Changing a nanobody against replication factor A protein 3

The surface this nanobody covers on replication factor A protein 3 from Jimgerdemannia flammicorona is a stretch of beta strand and the loops beside it. It offers backbone groups for hydrogen bonding, several aliphatic side chains and a few charges. All the structures and outcomes here are computed predictions, and none comes from an assay.

Target sequence: MIDLDAFSPTQIPMEATPRINSELRSQYCGQIVRIVSKVIRIDGKIATIEAPDSTQVQVTMADDSQWGTLYVELIARVESNLSLTELASTDFGDSFDMELANKVVLACQQYRDIF

Starting nanobody: DVQLVESGGGLVQAGGSLRVSCAASGRKRILLGYGWFRQAPGKEREFVAAIAKGPGSTYYADSVKGRFTISRDSAKNTVYLQMNSLKPEDTAVYYCAAAYSLDINYLKREENLDYWGQGTQVTVSS

Backbone model:
């Protein structure tokens, strides 16, 4: 959650990689987002993941992507059809609290809504 | 590339027990589900048991339910089939298979499995 670039506590840059869930995708079309995901199925380069709000989402995997654990965090572009295109992934292991992850998403969105 | 290697087959008396193992190696992408299948001489290969990653996701063919237990050890990337109360009709080559799906109904169909082992022979004598 913490800012990697130097900025003041009173300002969150809009171009920072926002943490989202499935419902928020429509607000971020064309943008790069961060989403914690449970891997449900992989069929070729198309994966189905479960987002922190329990909705399944289709992801086009990067050519060299591996996803070595059941839970991964994706850096992805949101496509116009609300699917995701993976740019990067980080393995989060085989056990992860998705309900808490969703609460973090919602809290971060309230903070970003302060203008 | 992913390789599945079965082991633990052998000859056992009717009423006995045997545990077969399936070790997965060479994988970089997570395998989400595993199945055990078997083929007796002159018969089509049939489903025995399946397990998906996550708690409580096992399924058994009616012919083995209550006698066989599928389990997994994630640290070793290994799946087990504990076979108890063995009968002569359990004699078969046992194959391990794996797929990129958590759906147990998907794993029951041999055409849906992405990787297969070479099999291990289980022979149950009268």
């Amino acid at each position: 959650m913490i800012d990697l670039d130097a900025f003041s506590p009173t300002q969150i840059p809009m171009e920072a990689t926002p943490r989202i869930n499935s419902e928020l995708r429509s607000q971020y079309c064309g943008q790069i987002v961060r989403i914690v995901s449970k891997v449900i199925r992989i069929d070729g380069k198309i994966a189905t993941i479960e987002a922190p709000d329990s909705t399944q989402v289709q992801v086009t995997m990067a050519d060299d992507s591996q996803w070595g654990t059941l839970y991964v965090e994706l850096i992805a572009r949101v496509e116009s059809n609300l699917s995701l295109t993976e740019l990067a992934s980080t393995d989060f292991g085989d056990s992860f609290d998705m309900e808490l992850a969703n609460k973090v998403v919602l809290a971060c969105q309230q903070y970003r809504d302060i203008f | 590339d992913v390789q599945l290697v079965e082991s633990g087959g052998g000859l056992v008396q009717a009423g006995g027990s045997l545990r077969v193992s399936c070790a997965a190696s060479g994988r970089k992408r997570i395998l989400l589900g595993y199945g055990w299948f078997r083929q007796a001489p002159g018969k089509e290969r049939e489903f025995v048991a399946a397990i998906a990653k996550g708690p409580g996701s096992t399924y058994y063919a009616d012919s083995v339910k209550g006698r066989f237990t599928i389990s997994r050890d994630s640290a070793k990337n290994t799946v087990y089939l504990q076979m108890n109360s063995l009968k002569p009709e359990d004699t078969a080559v046992y194959y391990c298979a794996a797929a990129y799906s958590l759906d147990i109904n998907y794993l029951k169909r041999e055409e849906n499995l992405d990787y297969w082992g070479q099999g291990t022979q289980v022979t149950v004598s009268s």

Numbering runs sequentially along each chain, with no antibody scheme. In the binder, K28, R29 and I30 of CDR1 lie along the target's S65 to L70 loop, while L32 rests on the strand. Y100 and L102 of CDR3 pair their backbones with target I42 and I40, and K53 of CDR2 forms a salt bridge with target D94. Each design is built from and compared with the best so far, called the reference, which is initially the starting nanobody.

1. L32->F changes a CDR1 leucine that rests against target V39 and R41. In this variant, predicted recognition of the target is far poorer. No reliable pose emerges, so there are no new contacts to read. Possibly a rigid ring cannot follow the surface that the branched leucine fits.

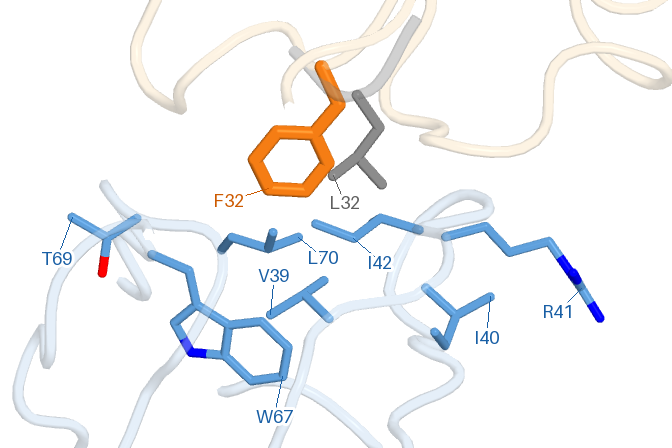
Close-up of L32->F, with the old side chain gray, the new one orange and target residues, including V39 and R41, blue. Throughout, dashed lines are the polar contacts of just the one model drawn; the text follows the consensus of the predictions, so the two can differ.

2. L32->D puts a carboxylate in place of the same leucine, next to target V39 and R41. The variant's predicted affinity decreases sharply, and its placement is uncertain. Aspartate might seem a natural partner for the arginine, but this spot probably depends on nonpolar contact of the right shape.

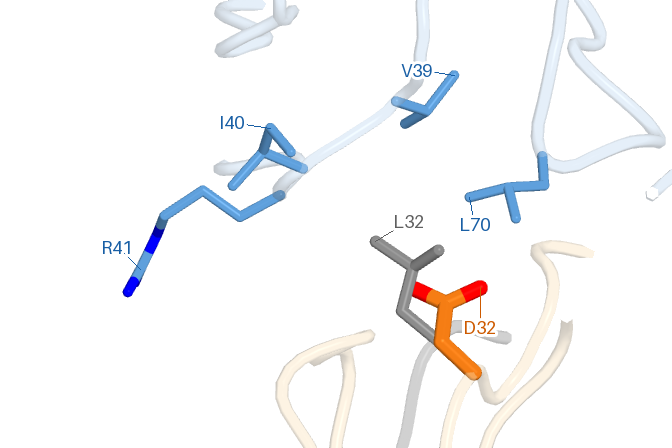
L32->D beside target V39, I40, R41 and L70.

3. R29->N + L32->Y changes that leucine along with a CDR1 arginine that touches target I42, M61 and Q66 and hydrogen bonds to the S65 backbone. The interface is likely far worse than that of the reference. The model settles on no clear arrangement. Asparagine lacks arginine's reach and tyrosine is another ring at position 32, so either could be responsible.

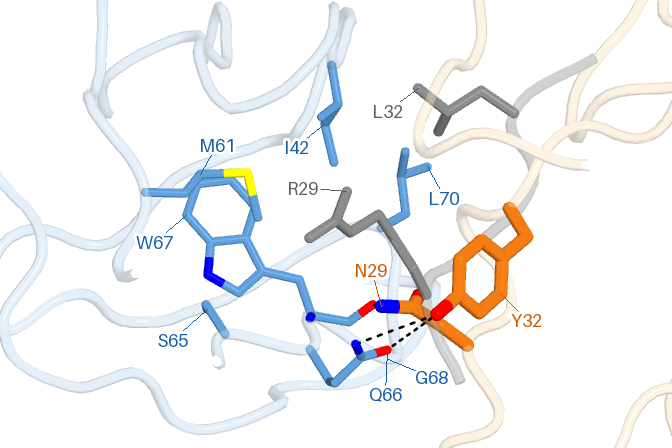
R29->N + L32->Y, with target residues including I42, M61, S65 and Q66.

4. R29->S + I30->V shortens both the arginine spanning target I42 and Q66 and its CDR1 neighbour, which pairs its backbone with target W67 and lies against G68, T69 and L70. The model expects binding to fall steeply. It gives no dependable pose. Serine is probably too short to bridge strand and loop, though this design cannot separate the two changes.

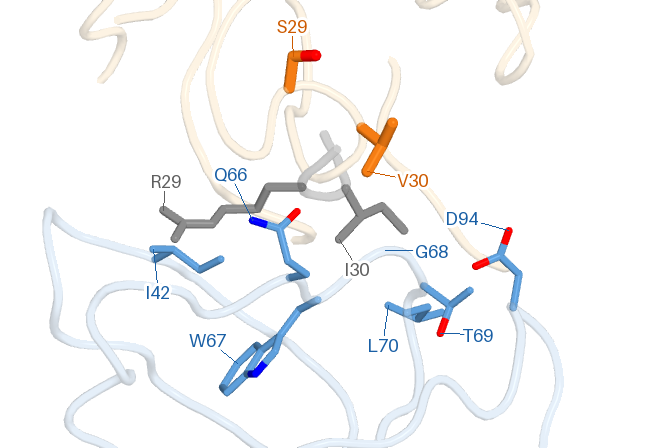
R29->S + I30->V near target I42 and the Q66 to L70 segment.

5. R29->V + I30->V places valine at both of those positions, where the original residues line the target's S65 to L70 loop. Recognition is predicted to be much poorer, again without a trustworthy pose. Neither a small polar nor a small nonpolar residue at position 29 works in this pairing, but the shared I30->V is also a suspect.

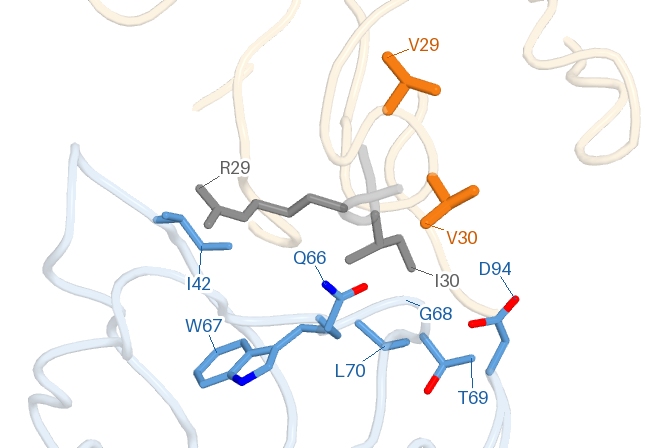
R29->V + I30->V, with target residues including I42, Q66, W67 and L70.

6. I30->D + L32->G replaces the CDR1 side chains that cover target G68 to L70 on one side and V39 and R41 on the other. Computed affinity decreases greatly, and the binder cannot be placed with confidence. A charge against a largely uncharged patch and the loss of a whole side chain could each be costly.

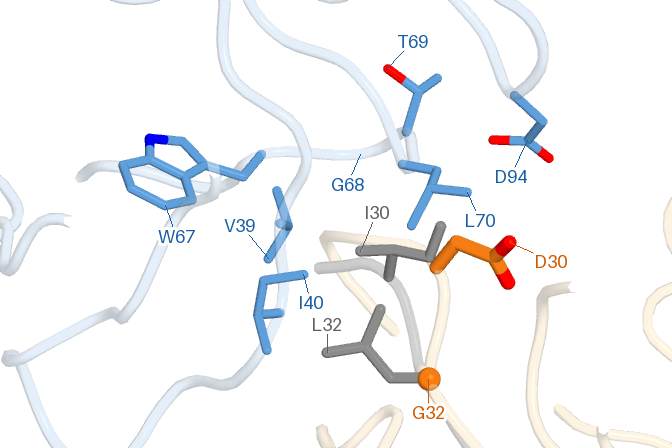
I30->D + L32->G laid onto the reference's pose, near target V39, I40, W67 and L70.

7. Y100->D changes the CDR3 tyrosine that both leans on target I42 and shares a backbone hydrogen bond with it. The interface is likely worse than the reference's. Aspartate keeps both contacts, but binder R29 loses its hydrogen bond to target S65. A small charged group is presumably a poorer cover for isoleucine than a ring.

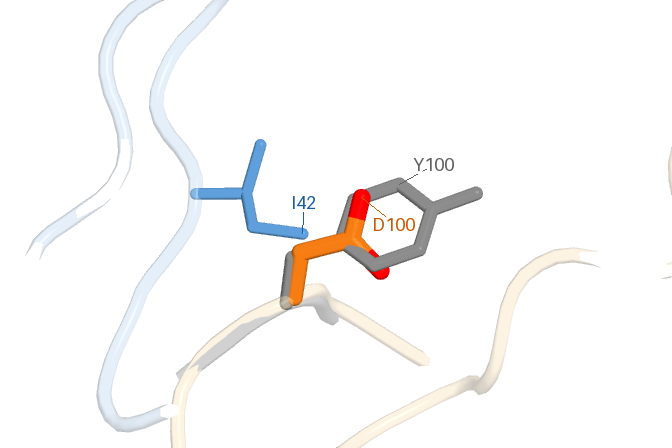
Y100->D beside target I42.

8. I30->F + S101->Q enlarges the isoleucine on the target's W67 to L70 segment and a CDR3 serine that only grazes target I40 and R41. Binding is expected to fall a long way. With no credible pose to inspect, crowding at either position is only a guess.

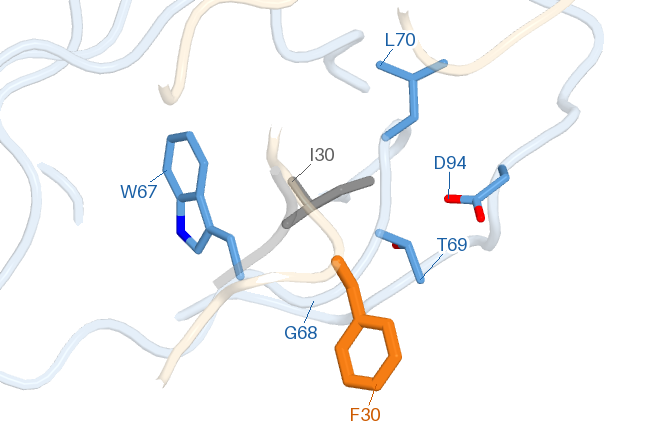
The I30->F change, with target W67, G68, T69, L70 and D94.

9. I30->V + Y100->I changes the residues whose backbones pair with target W67 and I42. Predicted recognition is poorer. Both backbone bonds survive, but V30 does not reach target L70, binder R29 leaves target I42, and binder Y106 comes to rest on target R41. Smaller side chains may cover the site less well, though the blame cannot be assigned from this pair.

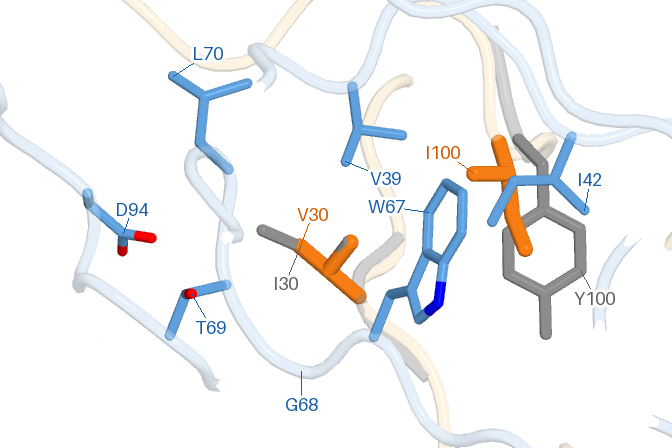
I30->V + Y100->I, with target residues including I42, W67 and L70.

10. K28->L + R29->I replaces two basic CDR1 residues, both touching target Q66, with the arginine also reaching I42, M61 and S65. Modelled affinity decreases sharply, and no convincing complex forms. Neither new side chain can donate a hydrogen bond, which may matter at a loop with exposed backbone.

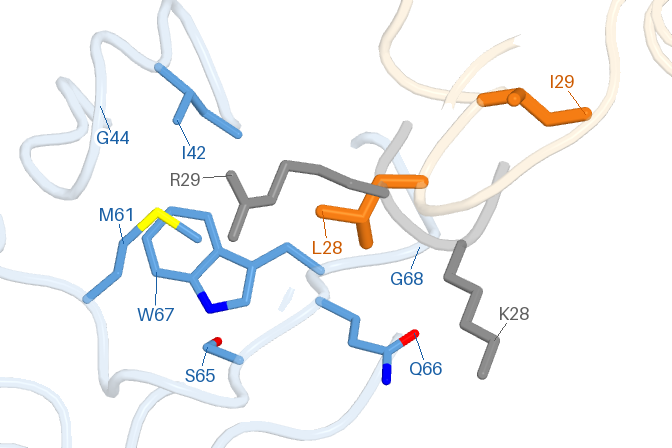
K28->L + R29->I laid onto the reference's pose, near target I42, M61, S65 and Q66.

11. I30->V alone trims one carbon from the side chain lying on target G68, T69 and L70. The interface is likely better than that of the reference, so this design takes its place. V30 keeps the backbone bond to target W67 and the contacts with G68 and T69, while binder K53 now meets target L70. The smaller branched residue may let the loops seat more comfortably. In hindsight, the losses in designs 4, 5 and 9 probably come from the changes at R29 and Y100.

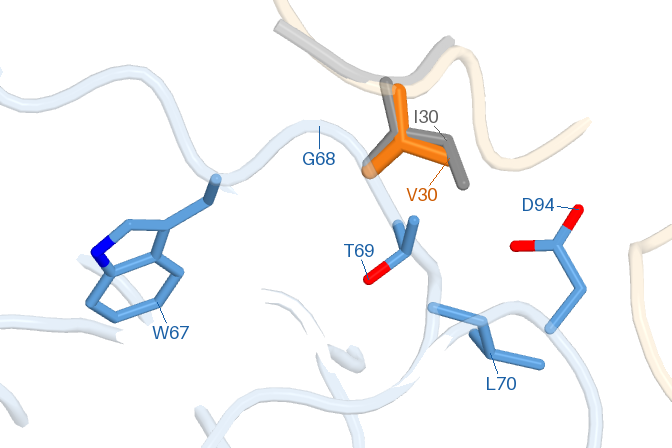
I30->V beside target W67, G68, T69, L70 and D94.

12. K53->V + E110->A, added to V30, changes the CDR2 lysine that touches target L70 and pairs with D94, plus a CDR3 glutamate with no consistent target contact. The model expects binding to rise, and both changes join the reference. V53 only brushes L70 and the salt bridge is gone, while binder R29 gains a hydrogen bond to the target's Q66 backbone. Exposed salt bridges often contribute little because water competes for both charges. Still, the contacts explain the gain only partly, and neither change can be credited alone.

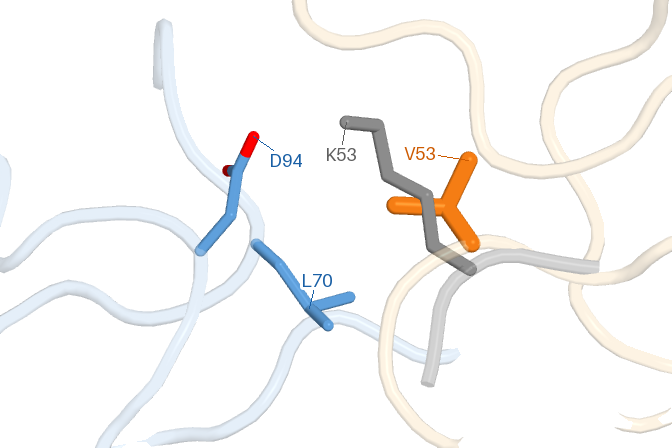
The K53->V change, with target L70 and D94.

13. Y100->W puts a larger ring where tyrosine sits on target I42. Recognition is predicted to be far poorer. Tryptophan keeps the backbone bond and the contact with I42, but binder R29 loses both its packing and its hydrogen bond at target Q66. Every substitution tried at position 100 comes with some loss at R29, suggesting that tyrosine helps position the arginine.

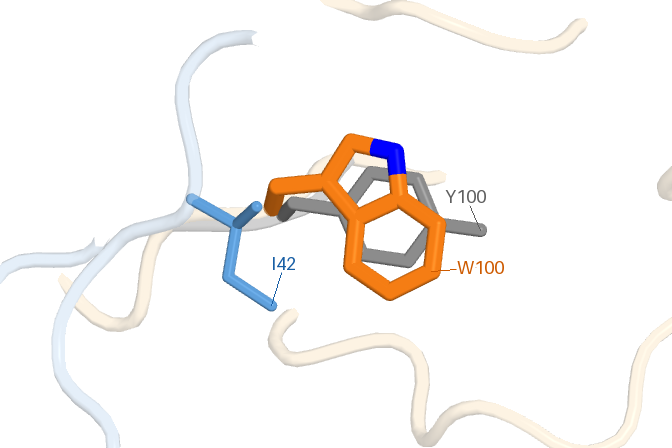
Y100->W beside target I42.

14. G54->R adds a long side chain to a CDR2 glycine that has only glancing contact with target L70 and D94. Predicted affinity decreases greatly. R54 lies against L70 and hydrogen bonds to the D94 backbone, while binder L102 loses its contact with L70. The arginine may displace a more valuable hydrophobic contact, or the loop may need glycine's flexibility.

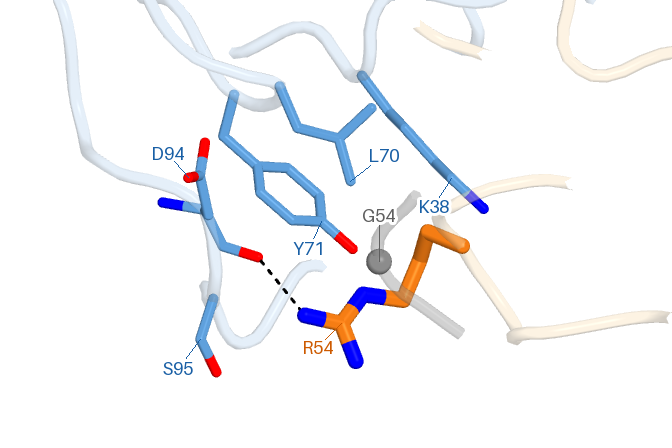
G54->R among target K38, L70, Y71, D94 and S95.

15. S101->W replaces the small CDR3 residue that skims target I40 and R41. The interface is likely much worse than the reference's. W101 packs against R41, binder L32 gains contact with target I40, and binder R29 gives up target Q66 while bonding to the G44 backbone. The bulk seems to shift the binder, and the new contacts apparently do not repay the loss.

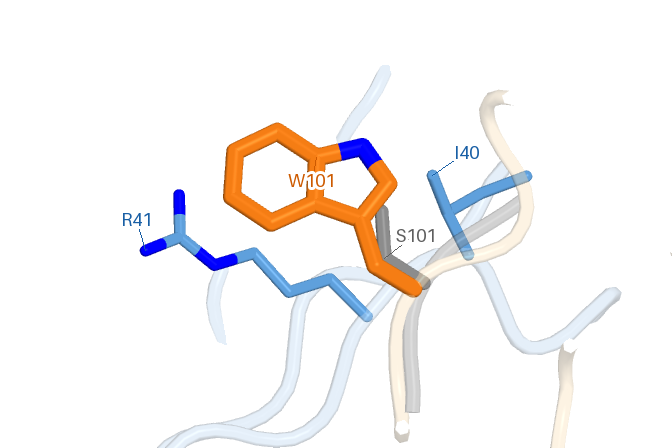
S101->W beside target I40 and R41.

16. K28->R + Y106->D changes the lysine resting on target Q66 and a CDR3 tyrosine with no lasting target contact. Binding is expected to fall. D106 forms a salt bridge with target R41, but R28 only grazes target Q66 to G68, and binder R29 loses its I42 contact and its Q66 hydrogen bond. The loosening of CDR1 may outweigh the new charge pair, whichever change causes it.

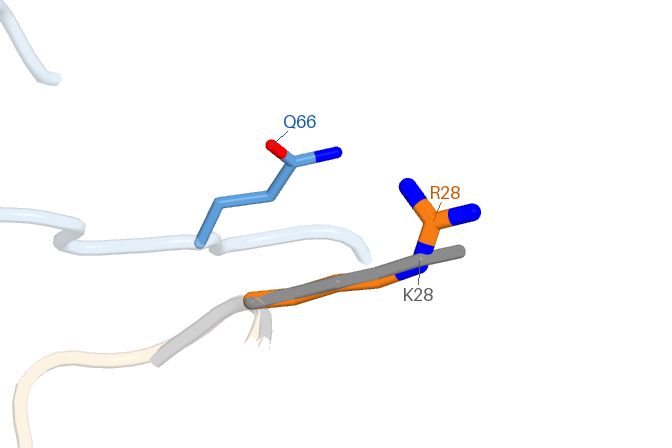
The K28->R change beside target Q66.

The best overall is design 12, carrying I30->V + K53->V + E110->A. It is predicted to bind far better than the starting nanobody, with moderate confidence in the modelled interface.

Final sequence: DVQLVESGGGLVQAGGSLRVSCAASGRKRVLLGYGWFRQAPGKEREFVAAIAVGPGSTYYADSVKGRFTISRDSAKNTVYLQMNSLKPEDTAVYYCAAAYSLDINYLKRAENLDYWGQGTQVTVSS

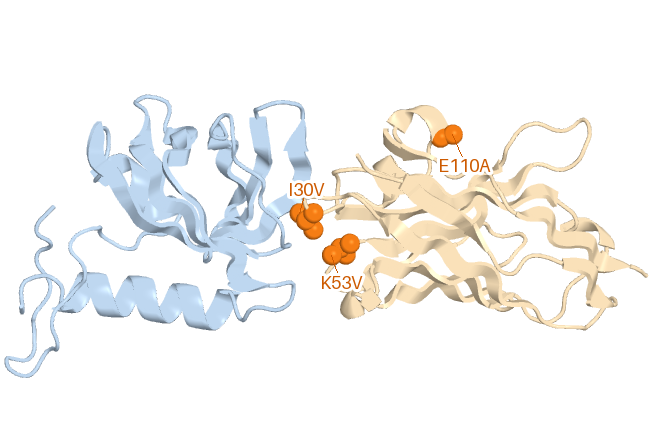
The whole final complex, with the target pale blue, the binder pale orange and the side chains that differ from the start as orange spheres.

For this target, the predictions favor a binder that makes backbone hydrogen bonds to both strand and loop, from binder positions 100, 102 and 30 to target I42, I40 and W67 respectively. Around these bonds they favor arginine at 29 to span target I42 and the S65 and Q66 backbone, valine at 30, leucine at 32 against target V39 and R41, and tyrosine at 100. Binder L102 covers target I40 and L70, although no alternative is tried there. Valine at 53 and alanine at 110 are supported only as a pair.

The predictions argue against shortening binder R29, putting a ring or an acid at 32, or adding bulk at 54, 100 or 101. They also give little reason to chase salt bridges: the one to target D94 appears dispensable, and the design that gains one to R41 fares worse. A new contact seems a poor trade when it disturbs binder R29 or L102.